# A nanobody against a CENP-V/GFA domain-containing protein

The nanobody covers a surface of helices, strands and loops on a CENP-V/GFA domain-containing protein from leotiomyceta. Nonpolar side chains mix there with charged ones, and the target's C-terminal tail runs alongside.

Target sequence: MSSGSCWCGNIKYEFDGDSKHVILCHCLTCQKISGATNTANIPVARDKLTVTSGSPKSHTEKHEDGFNLTKFFCGDCGTTLYKQADADMFATVSLVQAGTLDGPAKDKISQPSAELNVKVRQPWLAEVGAAAQKQGFV

Starting nanobody: EVQLVESGGGLVQPGRSLTLSCAASGFLSEPNTVGWYRQAPGKQRELVAAIVYGFIVYADSVKGRFTISRDNAKNSIYLQMNSLRPEDTALYYCAAEVQRRRKLVIYWGQGTQVTVSS

Backbone model:
Amino acid sequence: MSSGSCWCGNIKYEFDGDSKHVILCHCLTCQKISGATNTANIPVARDKLTVTSGSPKSHTEKHEDGFNLTKFFCGDCGTTLYKQADADMFATVSLVQAGTLDGPAKDKISQPSAELNVKVRQPWLAEVGAAAQKQGFV
Amino acid sequence: EVQLVESGGGLVQPGRSLTLSCAASGFLSEPNTVGWYRQAPGKQRELVAAIVYGFIVYADSVKGRFTISRDNAKNSIYLQMNSLRPEDTALYYCAAEVQRRRKLVIYWGQGTQVTVSS
């Protein structure tokens, strides 16, 4: 069982799984959502993620690739905890934001297995190790 | 052209096993999101199992009985189905999600029939 929380601690979540499957996404939407150069995402089956304290707010917008993306965030401190996309097989998972993990799961975040949308990666960022380099989502 | 071709379906007795195979071809790059769906007569197509960037998801009804896997060298996706039940009777589709012309597009095979009956 892995857990995480927002910056102020008002929202807490748990999920059945580990932090061993990590995907970086460099798309322009992820740059805006994070306020950084990318997001680090841990896919979790949607029925295995439970908010245990607080109630996140949500915001949905259409991604350039034609699917809807919803971020779930703390209304008090603004931390984005997880995202959900409605594109076919992505609809099977939530994308937990790795930086919001607590405890052992935070300490065990693995090196990303893939980097998505590397065509818009900031030029000063190097490829991460052996991670698969995808120009878009594939 | 992008193609997904399923094989391995058939008529089997309850409690038996089948392995479905899906041969993928024509992709410019290997898809990272692949899966198996099924559709029983008169019902909507439903997810059975998927691999989403290495993360594996199963429908609750098949968890512990079915195993999805892929062999990237052979461009193949497999579904090992154990302890089959009559409720598993359906047309099984292989699916892969790819990006094409800046859009995420899902490709489907034509399906392979699995019938579980006494």
């Amino acid at each position: 069982m892995s857990s995480g929380s927002c910056w102020c601690g008002n929202i807490k979540y748990e999920f059945d799984g580990d932090s061993k499957h990590v995907i970086l996404c460099h798309c322009l939407t992820c740059q805006k959502i994070s306020g950084a150069t990318n997001t680090a995402n841990i896919p979790v089956a949607r029925d295995k993620l439970t908010v245990t304290s607080g109630s996140p707010k949500s915001h949905t917008e259409k991604h350039e690739d034609g699917f809807n993306l919803t971020k779930f965030f703390c209304g008090d401190c603004g931390t984005t905890l997880y995202k959900q996309a409605d594109a076919d097989m992505f609809a099977t998972v939530s994308l937990v934001q790795a930086g919001t993990l607590d405890g052992p799961a935070k300490d065990k975040i693995s090196q990303p297995s893939a980097e998505l949308n590397v065509k818009v990666r900031q030029p000063w960022l190097a490829e991460v190790g052996a991670a698969a380099q995808k120009q878009g989502f594939v | 052209e992008v193609q997904l071709v399923e094989s391995g379906g058939g008529l089997v007795q309850p409690g038996r096993s089948l392995t479905l195979s899906c041969a993928a071809s024509g992709f410019l790059s290997e898809p990272n999101t692949v899966g198996w769906y099924r559709q029983a007569p008169g019902k909507q197509r439903e997810l059975v199992a998927a691999i989403v960037y290495g993360f594996i998801v199963y429908a609750d009804s098949v968890k512990g009985r079915f195993t999805i896997s892929r062999d990237n060298a052979k461009n193949s996706i497999y579904l090992q189905m154990n302890s089959l039940r009559p409720e598993d009777t359906a047309l099984y589709y292989c699916a892969a999600e790819v990006q094409r012309r800046r859009k995420l597009v899902i490709y489907w095979g034509q399906g392979t029939q699995v019938t579980v009956s006494s």

Residues are numbered sequentially along each chain, not by an antibody scheme. At the start, the binder's CDR2 lies against target I23, P43, F90 and V93, while CDR1 and the framework meet target M89. CDR3 reaches target D65, F67, D88 and the tail.

All structures here are predicted, and all binding changes are computed from them rather than measured. Each variant is made from, and compared with, the incumbent, the best design so far.

## CDR3 beside target D88

What follows from I106E in CDR3?

Prediction: The variant is inferior by the score and is set aside. Binder I106 rests against target D88 and M89, whereas the glutamate variant cannot be placed reliably. It probably gives up nonpolar contact and brings a negative charge too near the aspartate.

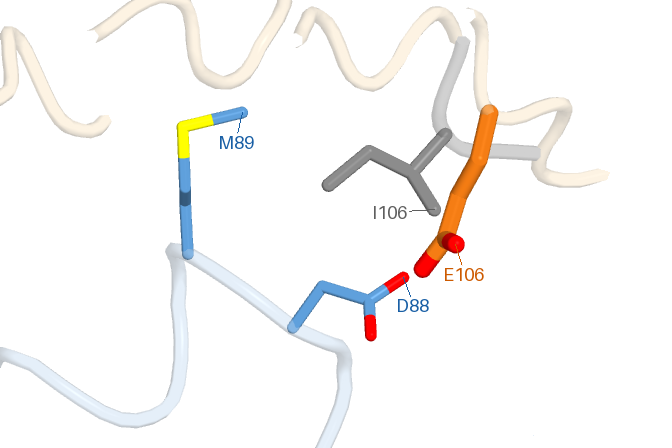
I106E laid onto the earlier design's pose beside target D88 and M89, with the old side chain gray, the new one orange and target residues blue. The close-ups each come from a single predicted structure, whose polar contacts are dashed; the text goes by what most predictions agree on, which may be fewer bonds.

How does E97L, also in CDR3, compare?

Prediction: It comes out ahead and becomes the incumbent. Binder E97 sits near the like charge of target D88, while leucine lies against target F90 and V138. Relief of repulsion and added hydrophobic contact may both help. Elsewhere, binder K63 gains a salt bridge to target D47, and binder L104 leaves target F90.

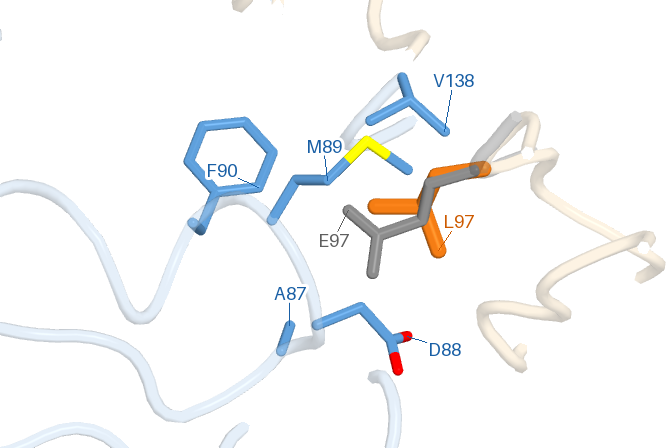
E97L with target D88, M89, F90 and V138.

## CDR1 and the tip of CDR3

What does T33P do in CDR1?

Prediction: The two designs are about level, so threonine stays. Both side chains touch target M89 and F90. Proline also reaches target V138, but the salt bridge from binder K63 to target D47 is lost.

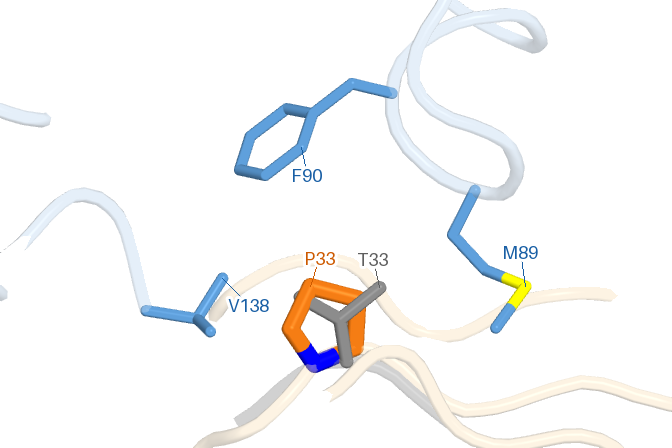
T33P with target M89, F90 and V138.

Where does P31Y, in the same loop, rank?

Prediction: It is superior by the score and is carried forward. Neither proline nor tyrosine holds a steady contact with the target here, so the contacts do not explain the gain. Replacing proline might let the loop settle differently.

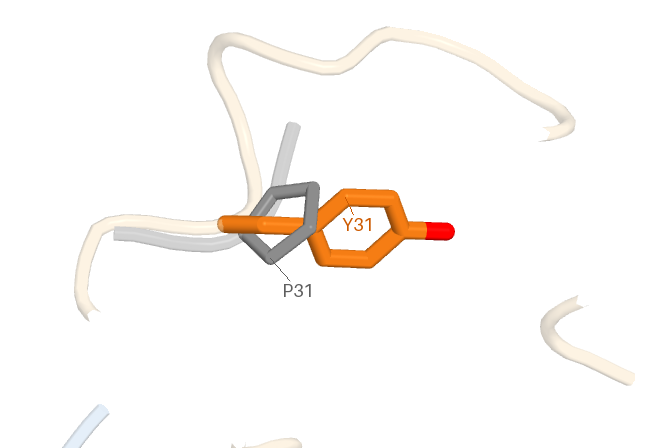
P31Y, with no target residue close enough to be drawn.

How does K103R in CDR3 fare?

Prediction: The score is essentially unchanged, and the incumbent stands. Either side chain only grazes target D65, so the swap preserves both the positive charge and the marginal contact.

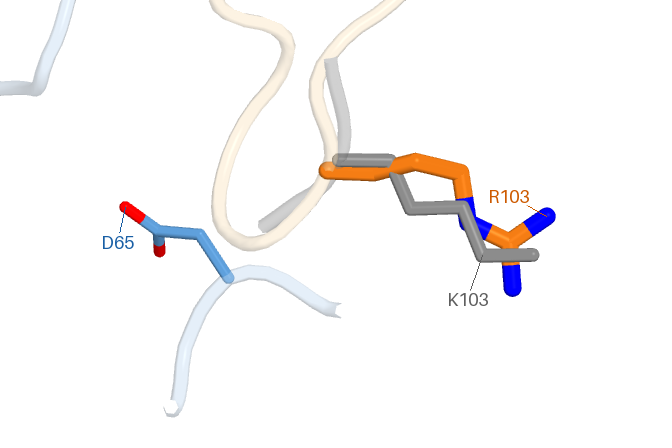
K103R with target D65.

## Around target M89 and F90

What is the effect of V52N in CDR2?

Prediction: The variant falls far behind and is dropped. Binder V52 nestles against target M89 and F90, and with asparagine no dependable binding arrangement emerges. A polar amide would probably shed water here without finding hydrogen-bond partners in return.

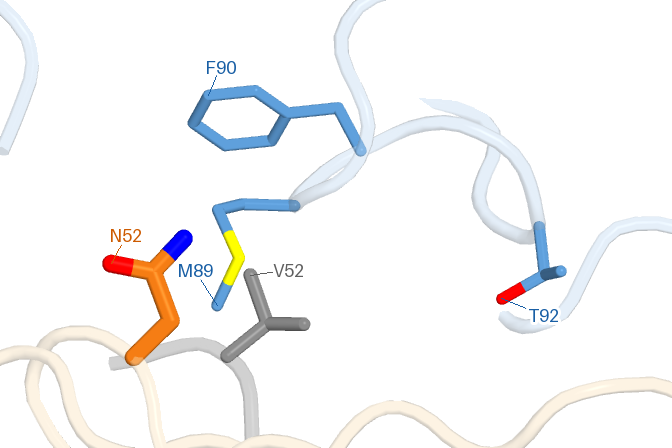
V52N with target M89, F90 and T92.

What happens with A96L at the base of CDR3?

Prediction: It roughly ties with the incumbent and is not kept. Alanine brushes target M89, while leucine has no lasting contact and the binder shifts. Binder T33 and Y37 lose target M89, but Y37 gains a hydrogen bond to target D88, and binder Y31 reaches target A132 and K134. These changes may offset one another.

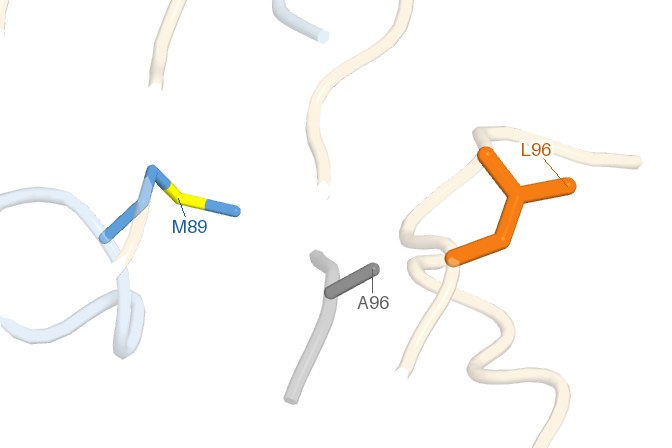
A96L with target M89.

How does L97G in CDR3 turn out?

Prediction: It is far inferior by the score, so leucine remains. In the incumbent, binder L97 contacts target D88, F90 and V138, but the glycine variant has no trustworthy placement. Removing the side chain probably leaves a gap and loosens the loop.

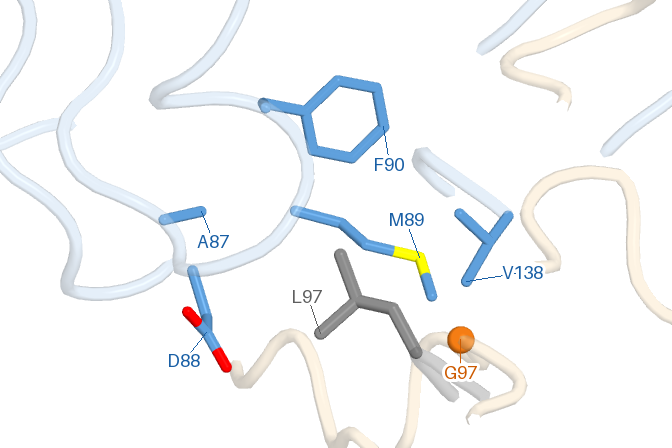
L97G with target D88, M89, F90 and V138.

## The edges at target K134 and H21

What comes of E30D in CDR1?

Prediction: Neither design comes out clearly ahead, and glutamate stays. Both residues use their backbone to hydrogen-bond to target K134, which may be why side-chain length matters little.

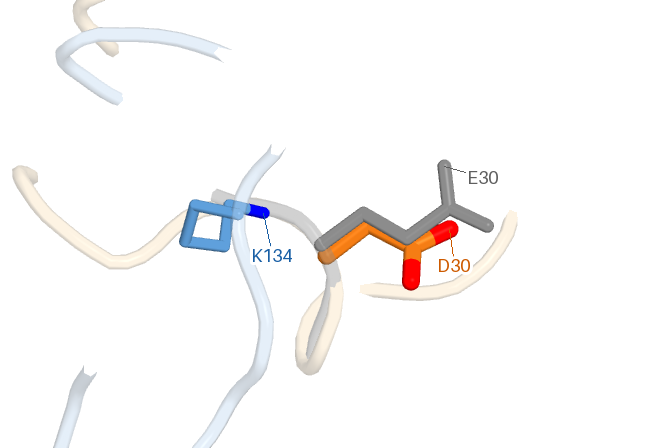
E30D with target K134.

How does G54H in CDR2 compare?

Prediction: It comes out behind and is discarded. Glycine skims target H21, and histidine only skims target H21 and S113. The neighbouring binder F55 trades target H21 for A45. The contacts give no clear cause, though this turn may favor glycine's backbone freedom.

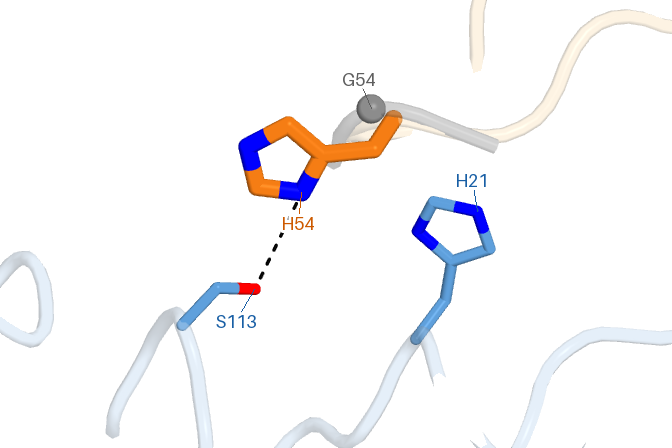
G54H with target H21 and S113.

What does N32E do in CDR1?

Prediction: The result is about even, leaving asparagine in place. A hydrogen bond to target K134 becomes a salt bridge with added packing, while binder I106 loses target M89. An exposed ion pair competes with water and may add little.

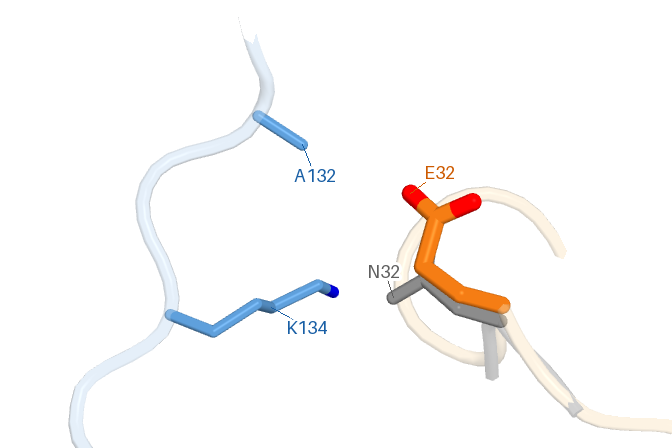
N32E with target A132 and K134.

## Across the three binding loops

What happens when T33P in CDR1 is paired with F55L in CDR2?

Prediction: The pair comes out far ahead, and both mutations enter the incumbent. Proline keeps threonine's contacts with target M89 and F90. Leucine keeps target P43, V44 and V93 and exchanges H21 for A45. Binder Y31 now hydrogen-bonds to the backbone of target S113 and lies against A114 and A132, although other contacts go, including that of binder L47 with target T92.

T33P alone is neutral in an earlier incumbent, which hints that the smaller leucine fits better. That comparison lacks binder Y31, however, so the gain can be assigned only to the pair.

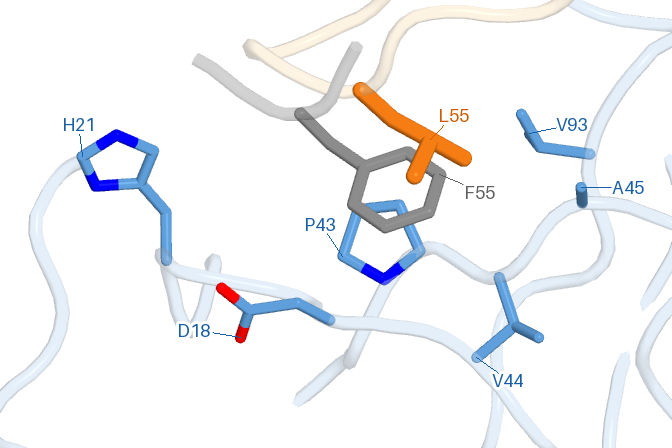
F55L with target H21, P43, V44, A45 and V93.

Where does R102G in CDR3 rank?

Prediction: It is on a par with the incumbent and is not adopted. Arginine and glycine each make only glancing contact with target D65, suggesting there is little to lose.

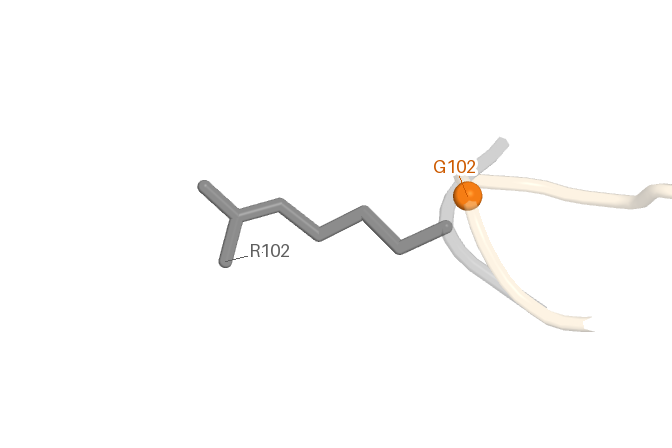
R102G, with no target residue near enough to be drawn.

What follows from N32S in CDR1?

Prediction: The score hardly moves, and asparagine is retained. Binder N32 now rests on target V138, which serine scarcely reaches. Binder L104 also loses that valine, so these particular contacts seem dispensable.

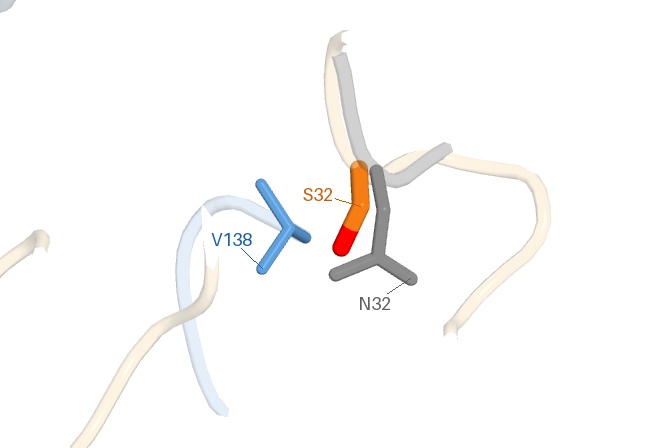
N32S with target V138.

How does G35M, at the end of CDR1, fare?

Prediction: By the score it is far inferior, and glycine stays. Binder G35 only brushes target M89. Methionine presses against it, as binder L97 now does, but binder Y37 and A50 lose their hold on it. The added bulk probably takes space that the target's methionine needs.

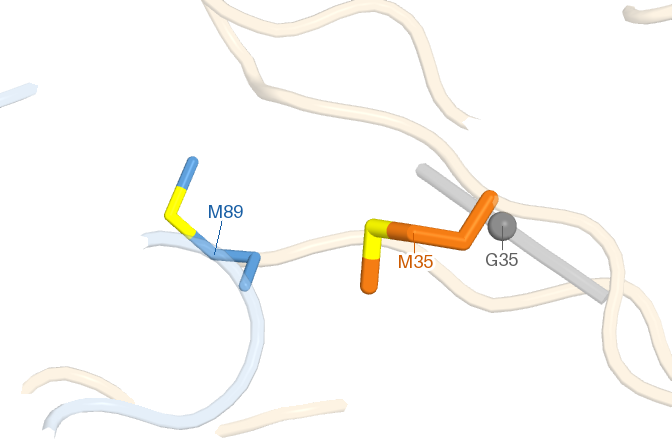
G35M with target M89.

What do R102K and I106H do together in CDR3?

Prediction: They come out behind, and neither is kept. Lysine, like arginine, just grazes target D65. Histidine keeps contact with target D88 and adds a hydrogen bond, but loses isoleucine's contact with target M89. Binder Y31 also leaves target V138. A nonpolar preference at 106 would fit both this result and I106E, though the paired mutations are not separated.

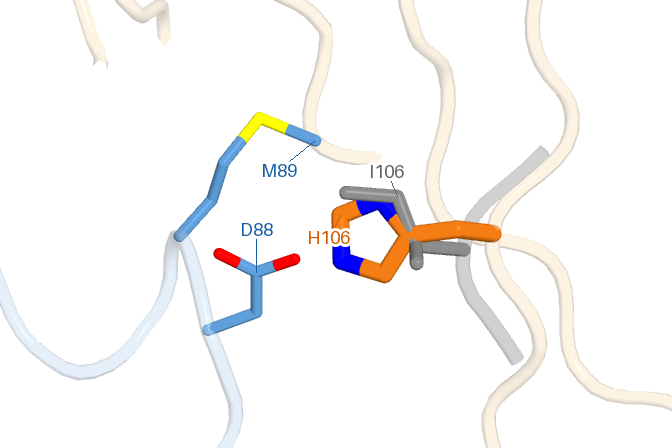
I106H with target D88 and M89.

What is the effect of N32Y in CDR1?

Prediction: Tyrosine is inferior by the score, so the incumbent holds. Both residues lie against target V138, and binder L104 loses its contact there. Since N32S incurs the same loss harmlessly, the contacts leave this result unexplained. The ring may be too bulky where glutamate and serine are tolerated.

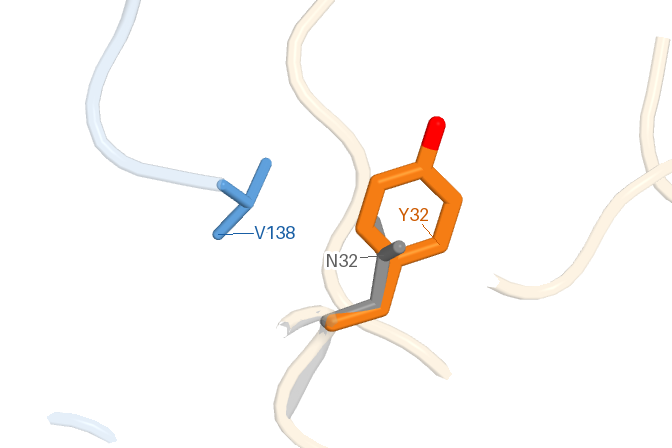
N32Y with target V138.

How does L55V in CDR2 compare?

Prediction: Valine comes out ahead and is carried forward. It retains target P43, A45 and V93 while giving up V44, and binder V57 gains target A45. Binder K63 also no longer sits near the like charge of target K48. A compact side chain may let CDR2 seat more snugly against this strand.

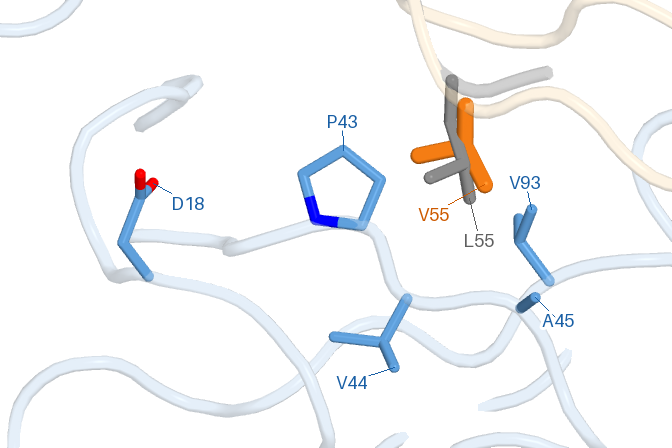
L55V with target P43, V44, A45 and V93.

## The whole interface

The best design overall carries P31Y, T33P, F55V and E97L. It is far superior to the start by the score, and its interface is predicted with confidence.

Final sequence: EVQLVESGGGLVQPGRSLTLSCAASGFLSEYNPVGWYRQAPGKQRELVAAIVYGVIVYADSVKGRFTISRDNAKNSIYLQMNSLRPEDTALYYCAALVQRRRKLVIYWGQGTQVTVSS

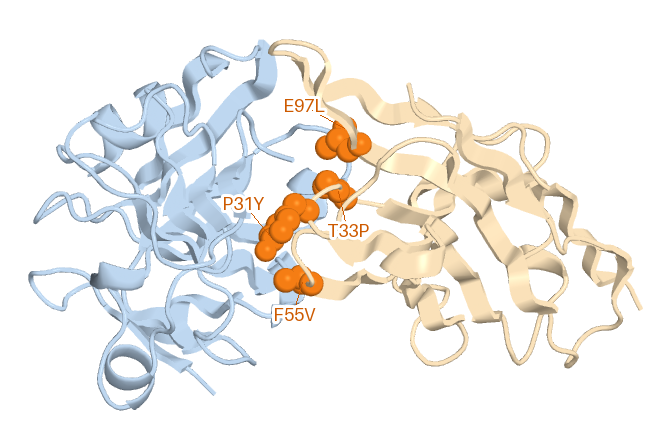
The final complex, with the target pale blue, the binder pale orange and side chains that differ from the start as orange spheres.

The predictions favor a nonpolar cradle around target M89 and F90, formed by binder P33, Y37, A50, V52, Y53, L97, L104 and I106. Among the residues compared, they prefer valine at 52, leucine at 97 and isoleucine at 106, with glycine at 35 apparently leaving room. Against target P43, A45 and V93, they favor a compact hydrophobic residue at binder position 55.

Around this core, binder Y53 and Q99 hydrogen-bond to the backbone of target F137, though neither is varied. Tyrosine is preferred to proline at binder position 31, where it ends up against target A114, A132 and V138. Binder positions 30, 102 and 103 tolerate the single mutations tried.

On the binder, the predictions argue against acidic residues near target D88, a polar amide at 52, glycine at 97, and bulky side chains at 32, 35 or 54.